User: The target is the Xcc1710-like domain-containing protein from Thiohalobacter.

Target sequence: MHPGAAGDYLVSMHFAQDTNTGSYAIRGYGPGEIRINEDVYRESLIISATRLSTDWPPETMAELQLEHIDVLLGMEPEILVLGTGASLRFPQAAIMHRVQAAGVGLEVMDTAAACRTFAVLASEDRNVVAALMMI

Starting nanobody, numbered sequentially along the chain: EVQLVESGGGLVQPGGSLRLSCAASGRTSAILATGWFRQAPGQEREFVALIRWFKGSTDYSDSAKGRFTISRDNAKNTVYLQMNSLKPEDTGVYFCAADLGKGPRDAYWGQGTQVTVSS

Modelled complex:
Amino acid sequence: MHPGAAGDYLVSMHFAQDTNTGSYAIRGYGPGEIRINEDVYRESLIISATRLSTDWPPETMAELQLEHIDVLLGMEPEILVLGTGASLRFPQAAIMHRVQAAGVGLEVMDTAAACRTFAVLASEDRNVVAALMMI
Amino acid sequence: EVQLVESGGGLVQPGGSLRLSCAASGRTSAILATGWFRQAPGQEREFVALIRWFKGSTDYSDSAKGRFTISRDNAKNTVYLQMNSLKPEDTGVYFCAADLGKGPRDAYWGQGTQVTVSS
């Protein structure tokens, strides 16, 4: 049994916690922080136009595992942007293969570039998910 | 393609306890959070508690704080709601929901389990 439209809306609000009813936009970034809408975040995060979550554990590329990728793929993005922190680091081959097998475009870059890329793609209404480690 | 099955509901006296289970199957690797919601007759469904998959952070409604505890067993893909100090106003159908991060309409729901608190 599916809840009515109001029930679906309520579930999304509680799961996202910091979600307003508008879209998420990256407004700034710097060492150790990313500003999204009116709030500042200081830990790794997932962002799309409609979703923001800090329940994404890898703080460095060395910590990135397949399970962290699987939740991003479950969001069914057209484009997945991976911000690797202060400098560019490439993910392990297994991760690259998992994303390719899902048919998702993967863009790997340092987090400053990832923030700018996300802002552009989201402003063009592209289906983009970014997973961002802090600078 | 995620299925959720609740269990553990029943009849209990005020002050009693129950533990609800929500077992997930299917493509569970995409779940970001699992929550419990409840609905009394003639009322809208209301939030009770949630737990986030990776870091295990939790949120509770005001009515649940201090009495209910949400927990998880990732090996069994199961989330639990321990309900203590139950009151008649806790009566209702309890639903498990899984958030896969796709947007407002994409939560998966279980069928619900009845909890009745009465003497």

Model: None of these binders has been made or tested, so all structures and outcomes here are predictions.

User: What happens with S to A at position 29, together with K to R at position 102?

Model: Predicted affinity rises, and this design becomes the incumbent. In CDR3, R102 keeps the lysine's packing against target M75 and E76 and its salt bridge to E76, and adds a hydrogen bond to the backbone of target G74. In CDR1, A29 only grazes target D70, where serine rested against it. Arginine's extra hydrogen-bond donors plausibly explain the gain, but neither replacement is tried alone.

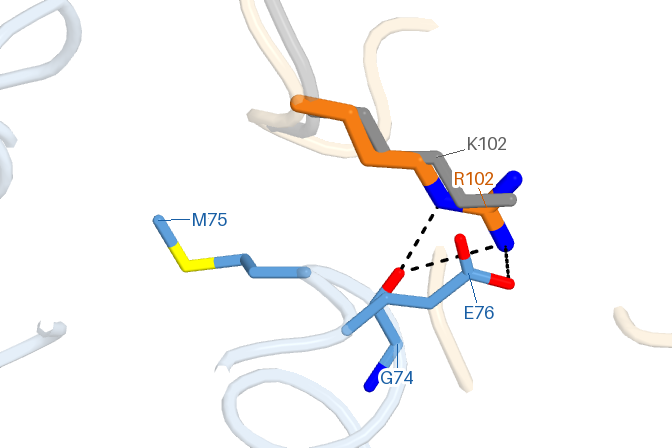
K to R at position 102 beside target G74, M75 and E76, with the old side chain gray, the new one orange and target residues blue. Throughout, dashed lines are the polar contacts of just the one model drawn; only those that persist from model to model count as bonds in the text.

User: And A to E at position 29?

Model: The design is predicted to bind more tightly and takes over as incumbent. E29 restores packing against target D70. Both are acidic, so the benefit probably comes from the reach of a longer side chain rather than its charge.

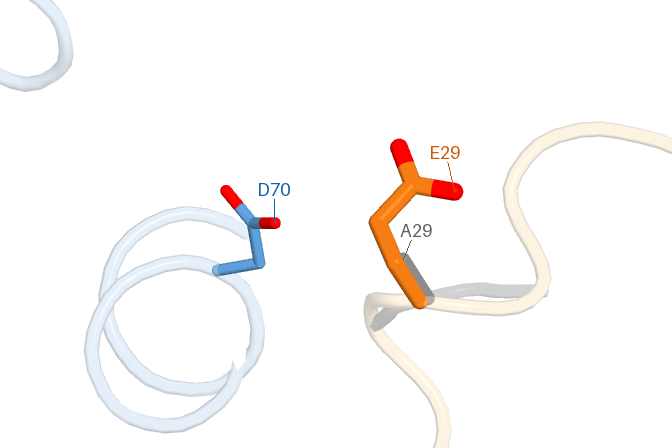
A to E at position 29, with target D70.

User: What about F to W at position 54?

Model: Predicted affinity falls sharply, so phenylalanine stays. This CDR2 residue nestles among target D55, W56, P57, E67, H68 and V71. Tryptophan keeps the backbone hydrogen bond to D55 but loses touch with W56 and V71, suggesting that its larger ring fits this site less well.

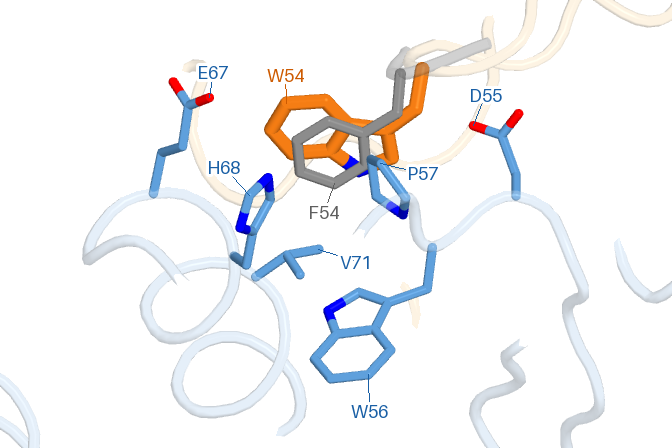
F to W at position 54 among target D55, W56, P57, E67, H68 and V71.

User: How does A to G at position 33 fare?

Model: Predicted affinity is about the same, and the incumbent keeps alanine. Its methyl group in CDR1 lies against target F15, which glycine hardly reaches. New contacts elsewhere, including binder R45 with target L10, may compensate, or the methyl may simply contribute little.

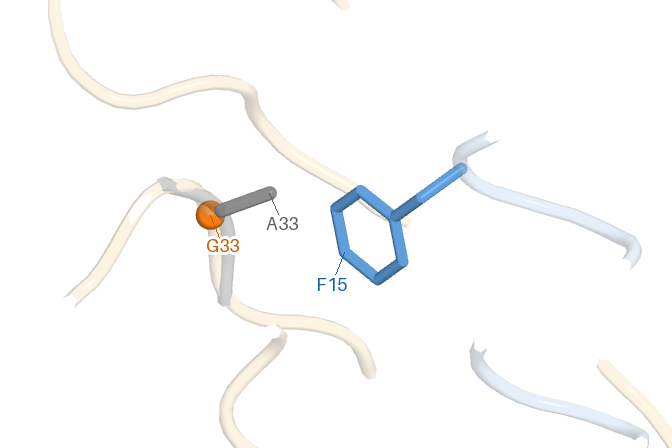
A to G at position 33, with target F15.

User: What does L to V at position 100 do?

Model: It is expected to hurt, and leucine is retained. Either side chain at this CDR3 position only brushes target G74 and M75, so the contacts do not explain the loss.

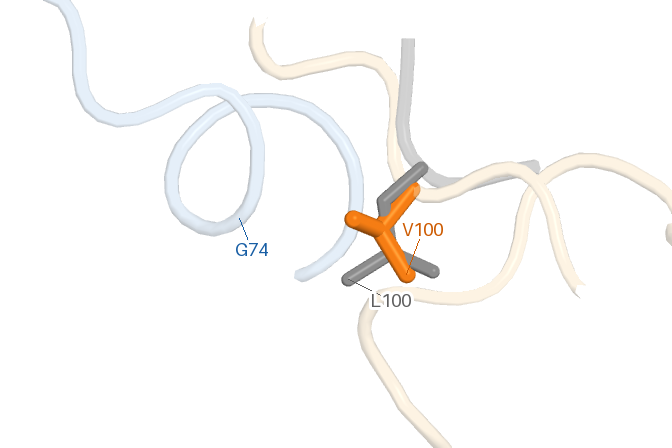
L to V at position 100 near target G74.

User: And R to F at position 52?

Model: Predicted affinity decreases, leaving the incumbent in place. R52 in CDR2 lies against target Q17 and D55, while phenylalanine keeps only D55. A flexible, positive side chain probably suits these polar and acidic neighbors better than a nonpolar ring.

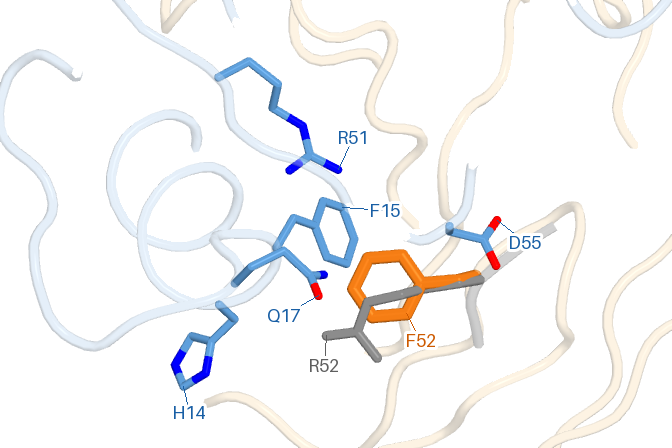
R to F at position 52, with target H14, F15, Q17, R51 and D55.

User: What comes of pairing R to K at position 27 with T to P at position 34?

Model: The pair is strongly disfavored by the calculation and is dropped. In the incumbent's CDR1, R27 skims target L73, G74 and E76, and T34 skims target F15. The new design cannot be placed reliably on the target. Proline restricts the backbone and removes its hydrogen-bond donor, which could disturb the nanobody's fold, but its effect cannot be separated from the lysine's.

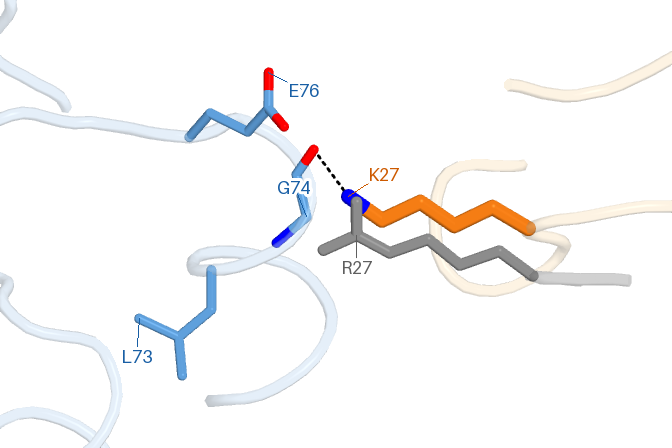
R to K at position 27, with target L73, G74 and E76.

User: How about W to R at position 53?

Model: Predicted affinity increases, making this the incumbent. Both residues hydrogen-bond to target D55 through the CDR2 backbone, so the local contact does not explain the gain. Elsewhere, binder R27 gains a salt bridge to target E76 and binder R105 meets target D8, while binder P104 leaves target S12. Added positive charge may suit the acidic surroundings.

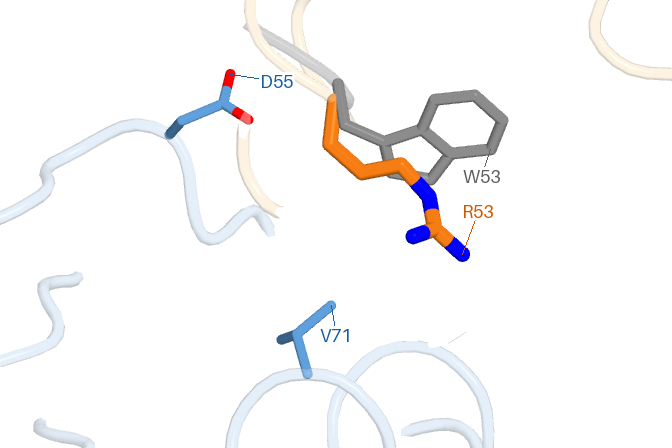
W to R at position 53 near target D55 and V71.

User: What happens with L to Y at position 32?

Model: The design is predicted to bind much more weakly, so leucine remains. L32 in CDR1 sits against the hydrophobic target residues V71 and M75. Tyrosine keeps these and also reaches target I46 and R51, but binder R27 loses its salt bridge, and binder F54 and K55 part from target W56 and P57, respectively. The bulkier ring seems to make its contacts at the expense of others.

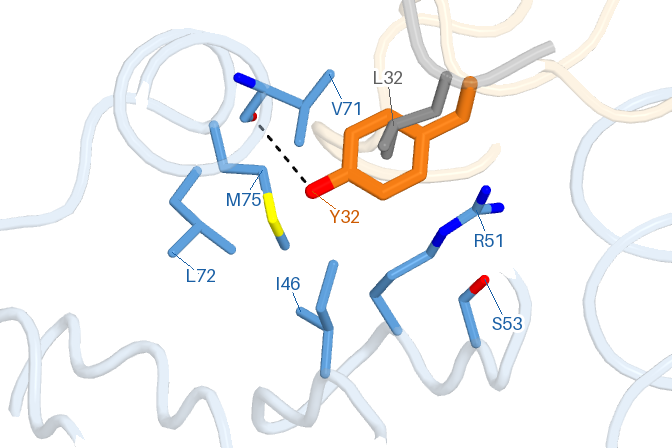
L to Y at position 32, with target I46, R51, V71 and M75.

User: And F to H at position 54?

Model: Predicted affinity falls steeply, and the incumbent stands. No dependable binding arrangement emerges to compare with phenylalanine's broad contact around target W56, P57 and V71. Histidine is smaller and more polar, so an aromatic ring alone is apparently not enough here.

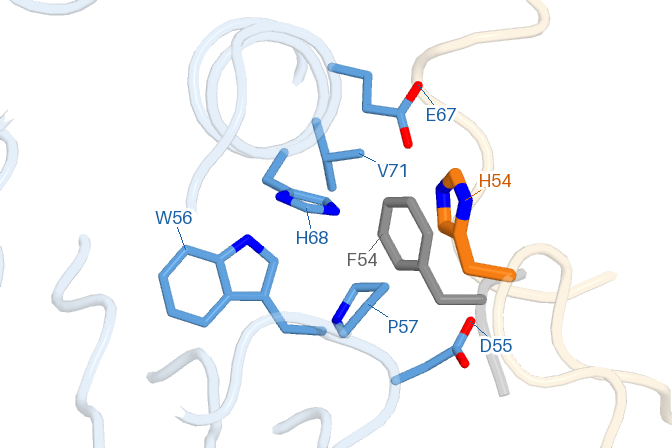
F to H at position 54 among target D55, W56, P57, E67, H68 and V71.

User: What if R to F at position 52 and F to W at position 54 come together?

Model: The combination is expected to hurt and is not carried forward. This time W54 keeps all of phenylalanine's partners, and F52 adds target F15 to Q17 and D55. However, binder R27 loses its salt bridge, and binder L32 and K55 separate from target M75 and P57. Preserving local contacts evidently does not ensure an equally good fit. The penalty is milder than for tryptophan alone, but the binder now carries R53, so F52 cannot be credited with a rescue.

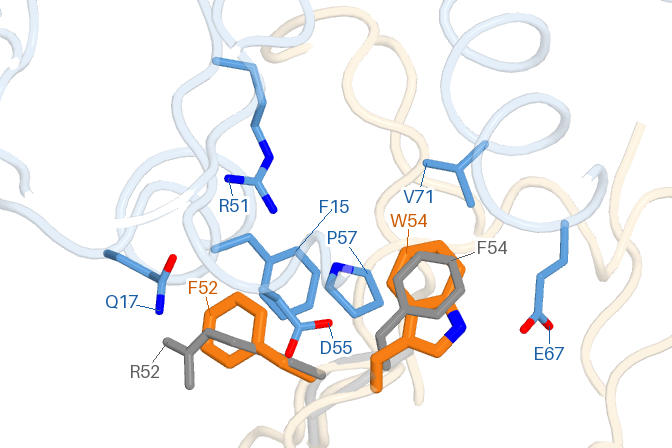
R to F at position 52 and F to W at position 54, with target F15, Q17, D55, P57 and V71.

User: What about T to F at position 34 with R to F at position 102?

Model: Predicted affinity decreases greatly, and neither replacement is kept. F102 still lies against target M75 and E76, but cannot form arginine's salt bridge to E76 or hydrogen bond to G74. F34, like threonine, scarcely meets target F15. The binder also shifts, giving up some packing with target V11, H14 and M75. The lost polar bonds are a likely cause, though bulk at position 34 may contribute.

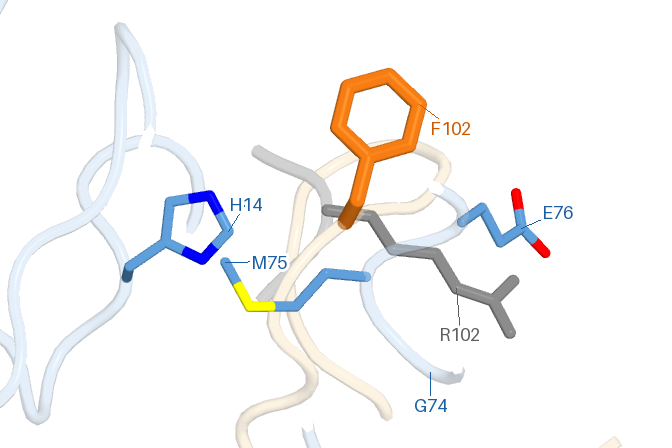
R to F at position 102, with target H14, G74, M75 and E76.

User: How does D to S at position 99 fare?

Model: The calculation strongly disfavors it, so aspartate stays. D99 in CDR3 rests against target F15 and forms a salt bridge with target R51. Serine keeps F15 and hydrogen-bonds to the backbone of target H14, but the bridge disappears and the binder moves. That charge pair probably helps fix its orientation.

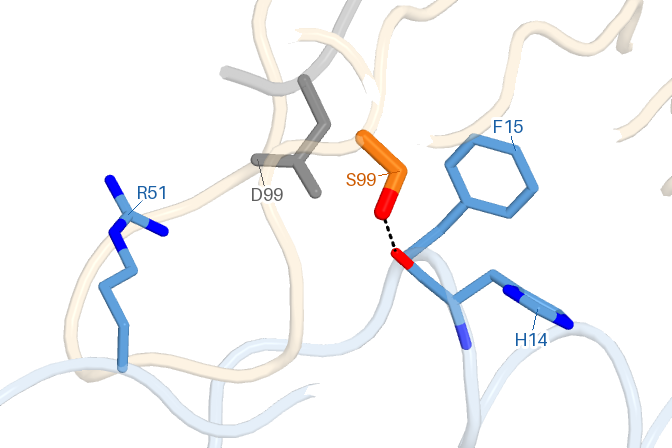
D to S at position 99, with target H14, F15 and R51.

User: And E to K at position 29?

Model: Predicted affinity is essentially unchanged, and the incumbent keeps glutamate. Lysine lies against target D70 just as glutamate does. Since reversing the charge matters so little, side-chain length looks like the useful property here.

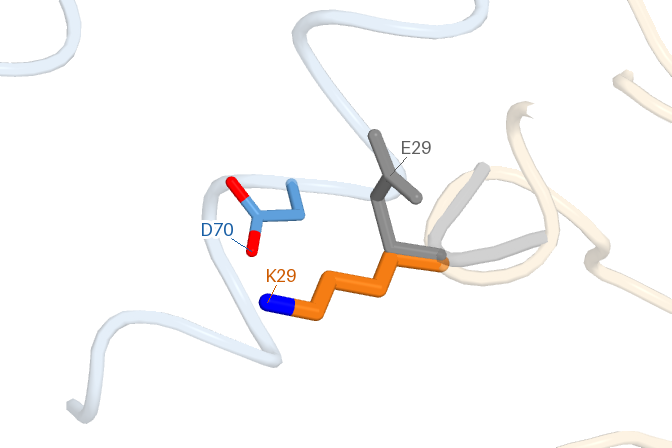
E to K at position 29 beside target D70.

User: What follows from R to E at position 52 plus R to N at position 102?

Model: This design is predicted to bind more weakly, so both arginines remain. E52 gains a hydrogen bond to target H14 but brings negative charge close to target D55. N102 touches target E76 without a salt bridge and loses target G74 and M75, and the binder shifts. Repulsion and lost bonds could both contribute, in unknown shares.

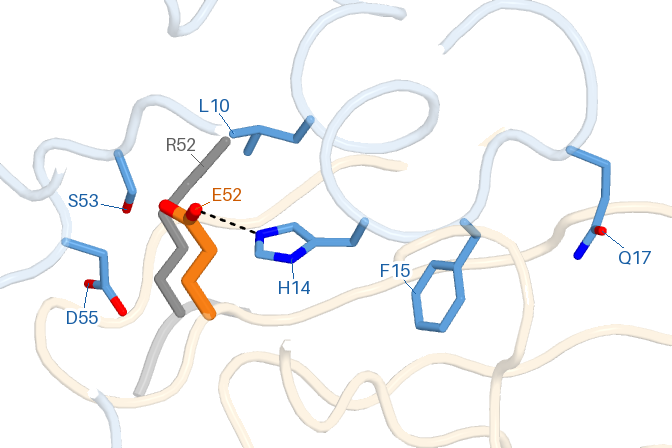
R to E at position 52, with target L10, H14, Q17 and D55.

User: What does G to S at position 101 do?

Model: Predicted affinity falls a long way, and glycine is kept. G101 in CDR3 lightly brushes target R51 and M75. Serine presses against M75, while binder L32 loses that residue, binder R27 loses its salt bridge and binder F54 leaves target W56. There may be too little room for a side chain, or the loop may need glycine's backbone freedom.

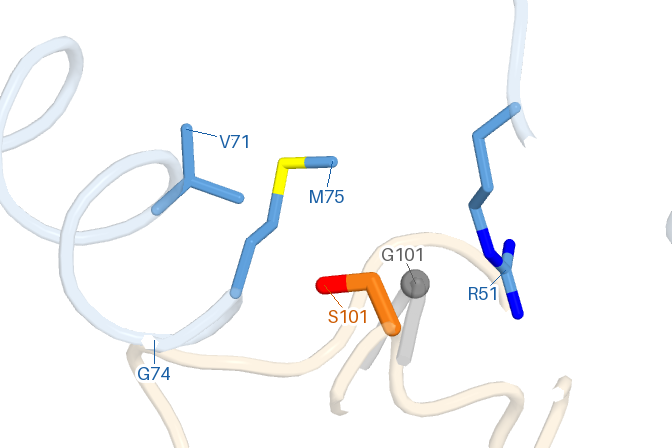
G to S at position 101, with target R51, V71, G74 and M75.

User: Which design is best overall?

Model: The incumbent, carrying S to E at position 29, W to R at position 53 and K to R at position 102, is predicted to bind far more tightly than the start.

Final sequence: EVQLVESGGGLVQPGGSLRLSCAASGRTEAILATGWFRQAPGQEREFVALIRRFKGSTDYSDSAKGRFTISRDNAKNTVYLQMNSLKPEDTGVYFCAADLGRGPRDAYWGQGTQVTVSS

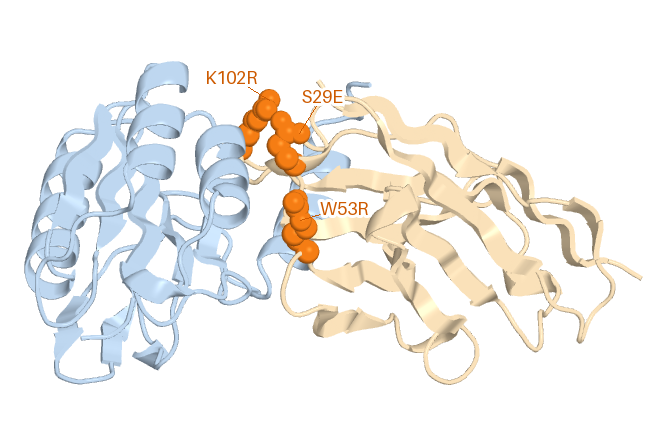
The final complex, with the target pale blue, the binder pale orange and side chains that differ from the start as orange spheres.

User: What does this target want from a binder?

Model: The predictions favor closely fitted hydrophobic side chains: phenylalanine at position 54 against target W56, P57 and V71, and leucine at 32 against target V71 and M75. Binder F37, F47, L50 and W109 cover target V11, H14 and F15, though these positions are never varied.

Around that packing, they favor complementary charges: binder R52, R53 and K55 near target D55, binder R27 and R102 at target E76, and binder D99 opposite target R51. Position 29 appears to prefer a long side chain of either charge.

They argue against tryptophan or histidine at 54, tyrosine at 32, valine at 100, serine in place of glycine at 101, and removing the charge at 52 or 99. Proline or phenylalanine at 34 and neutral residues at 102 are also suspect, although they appear only in paired replacements.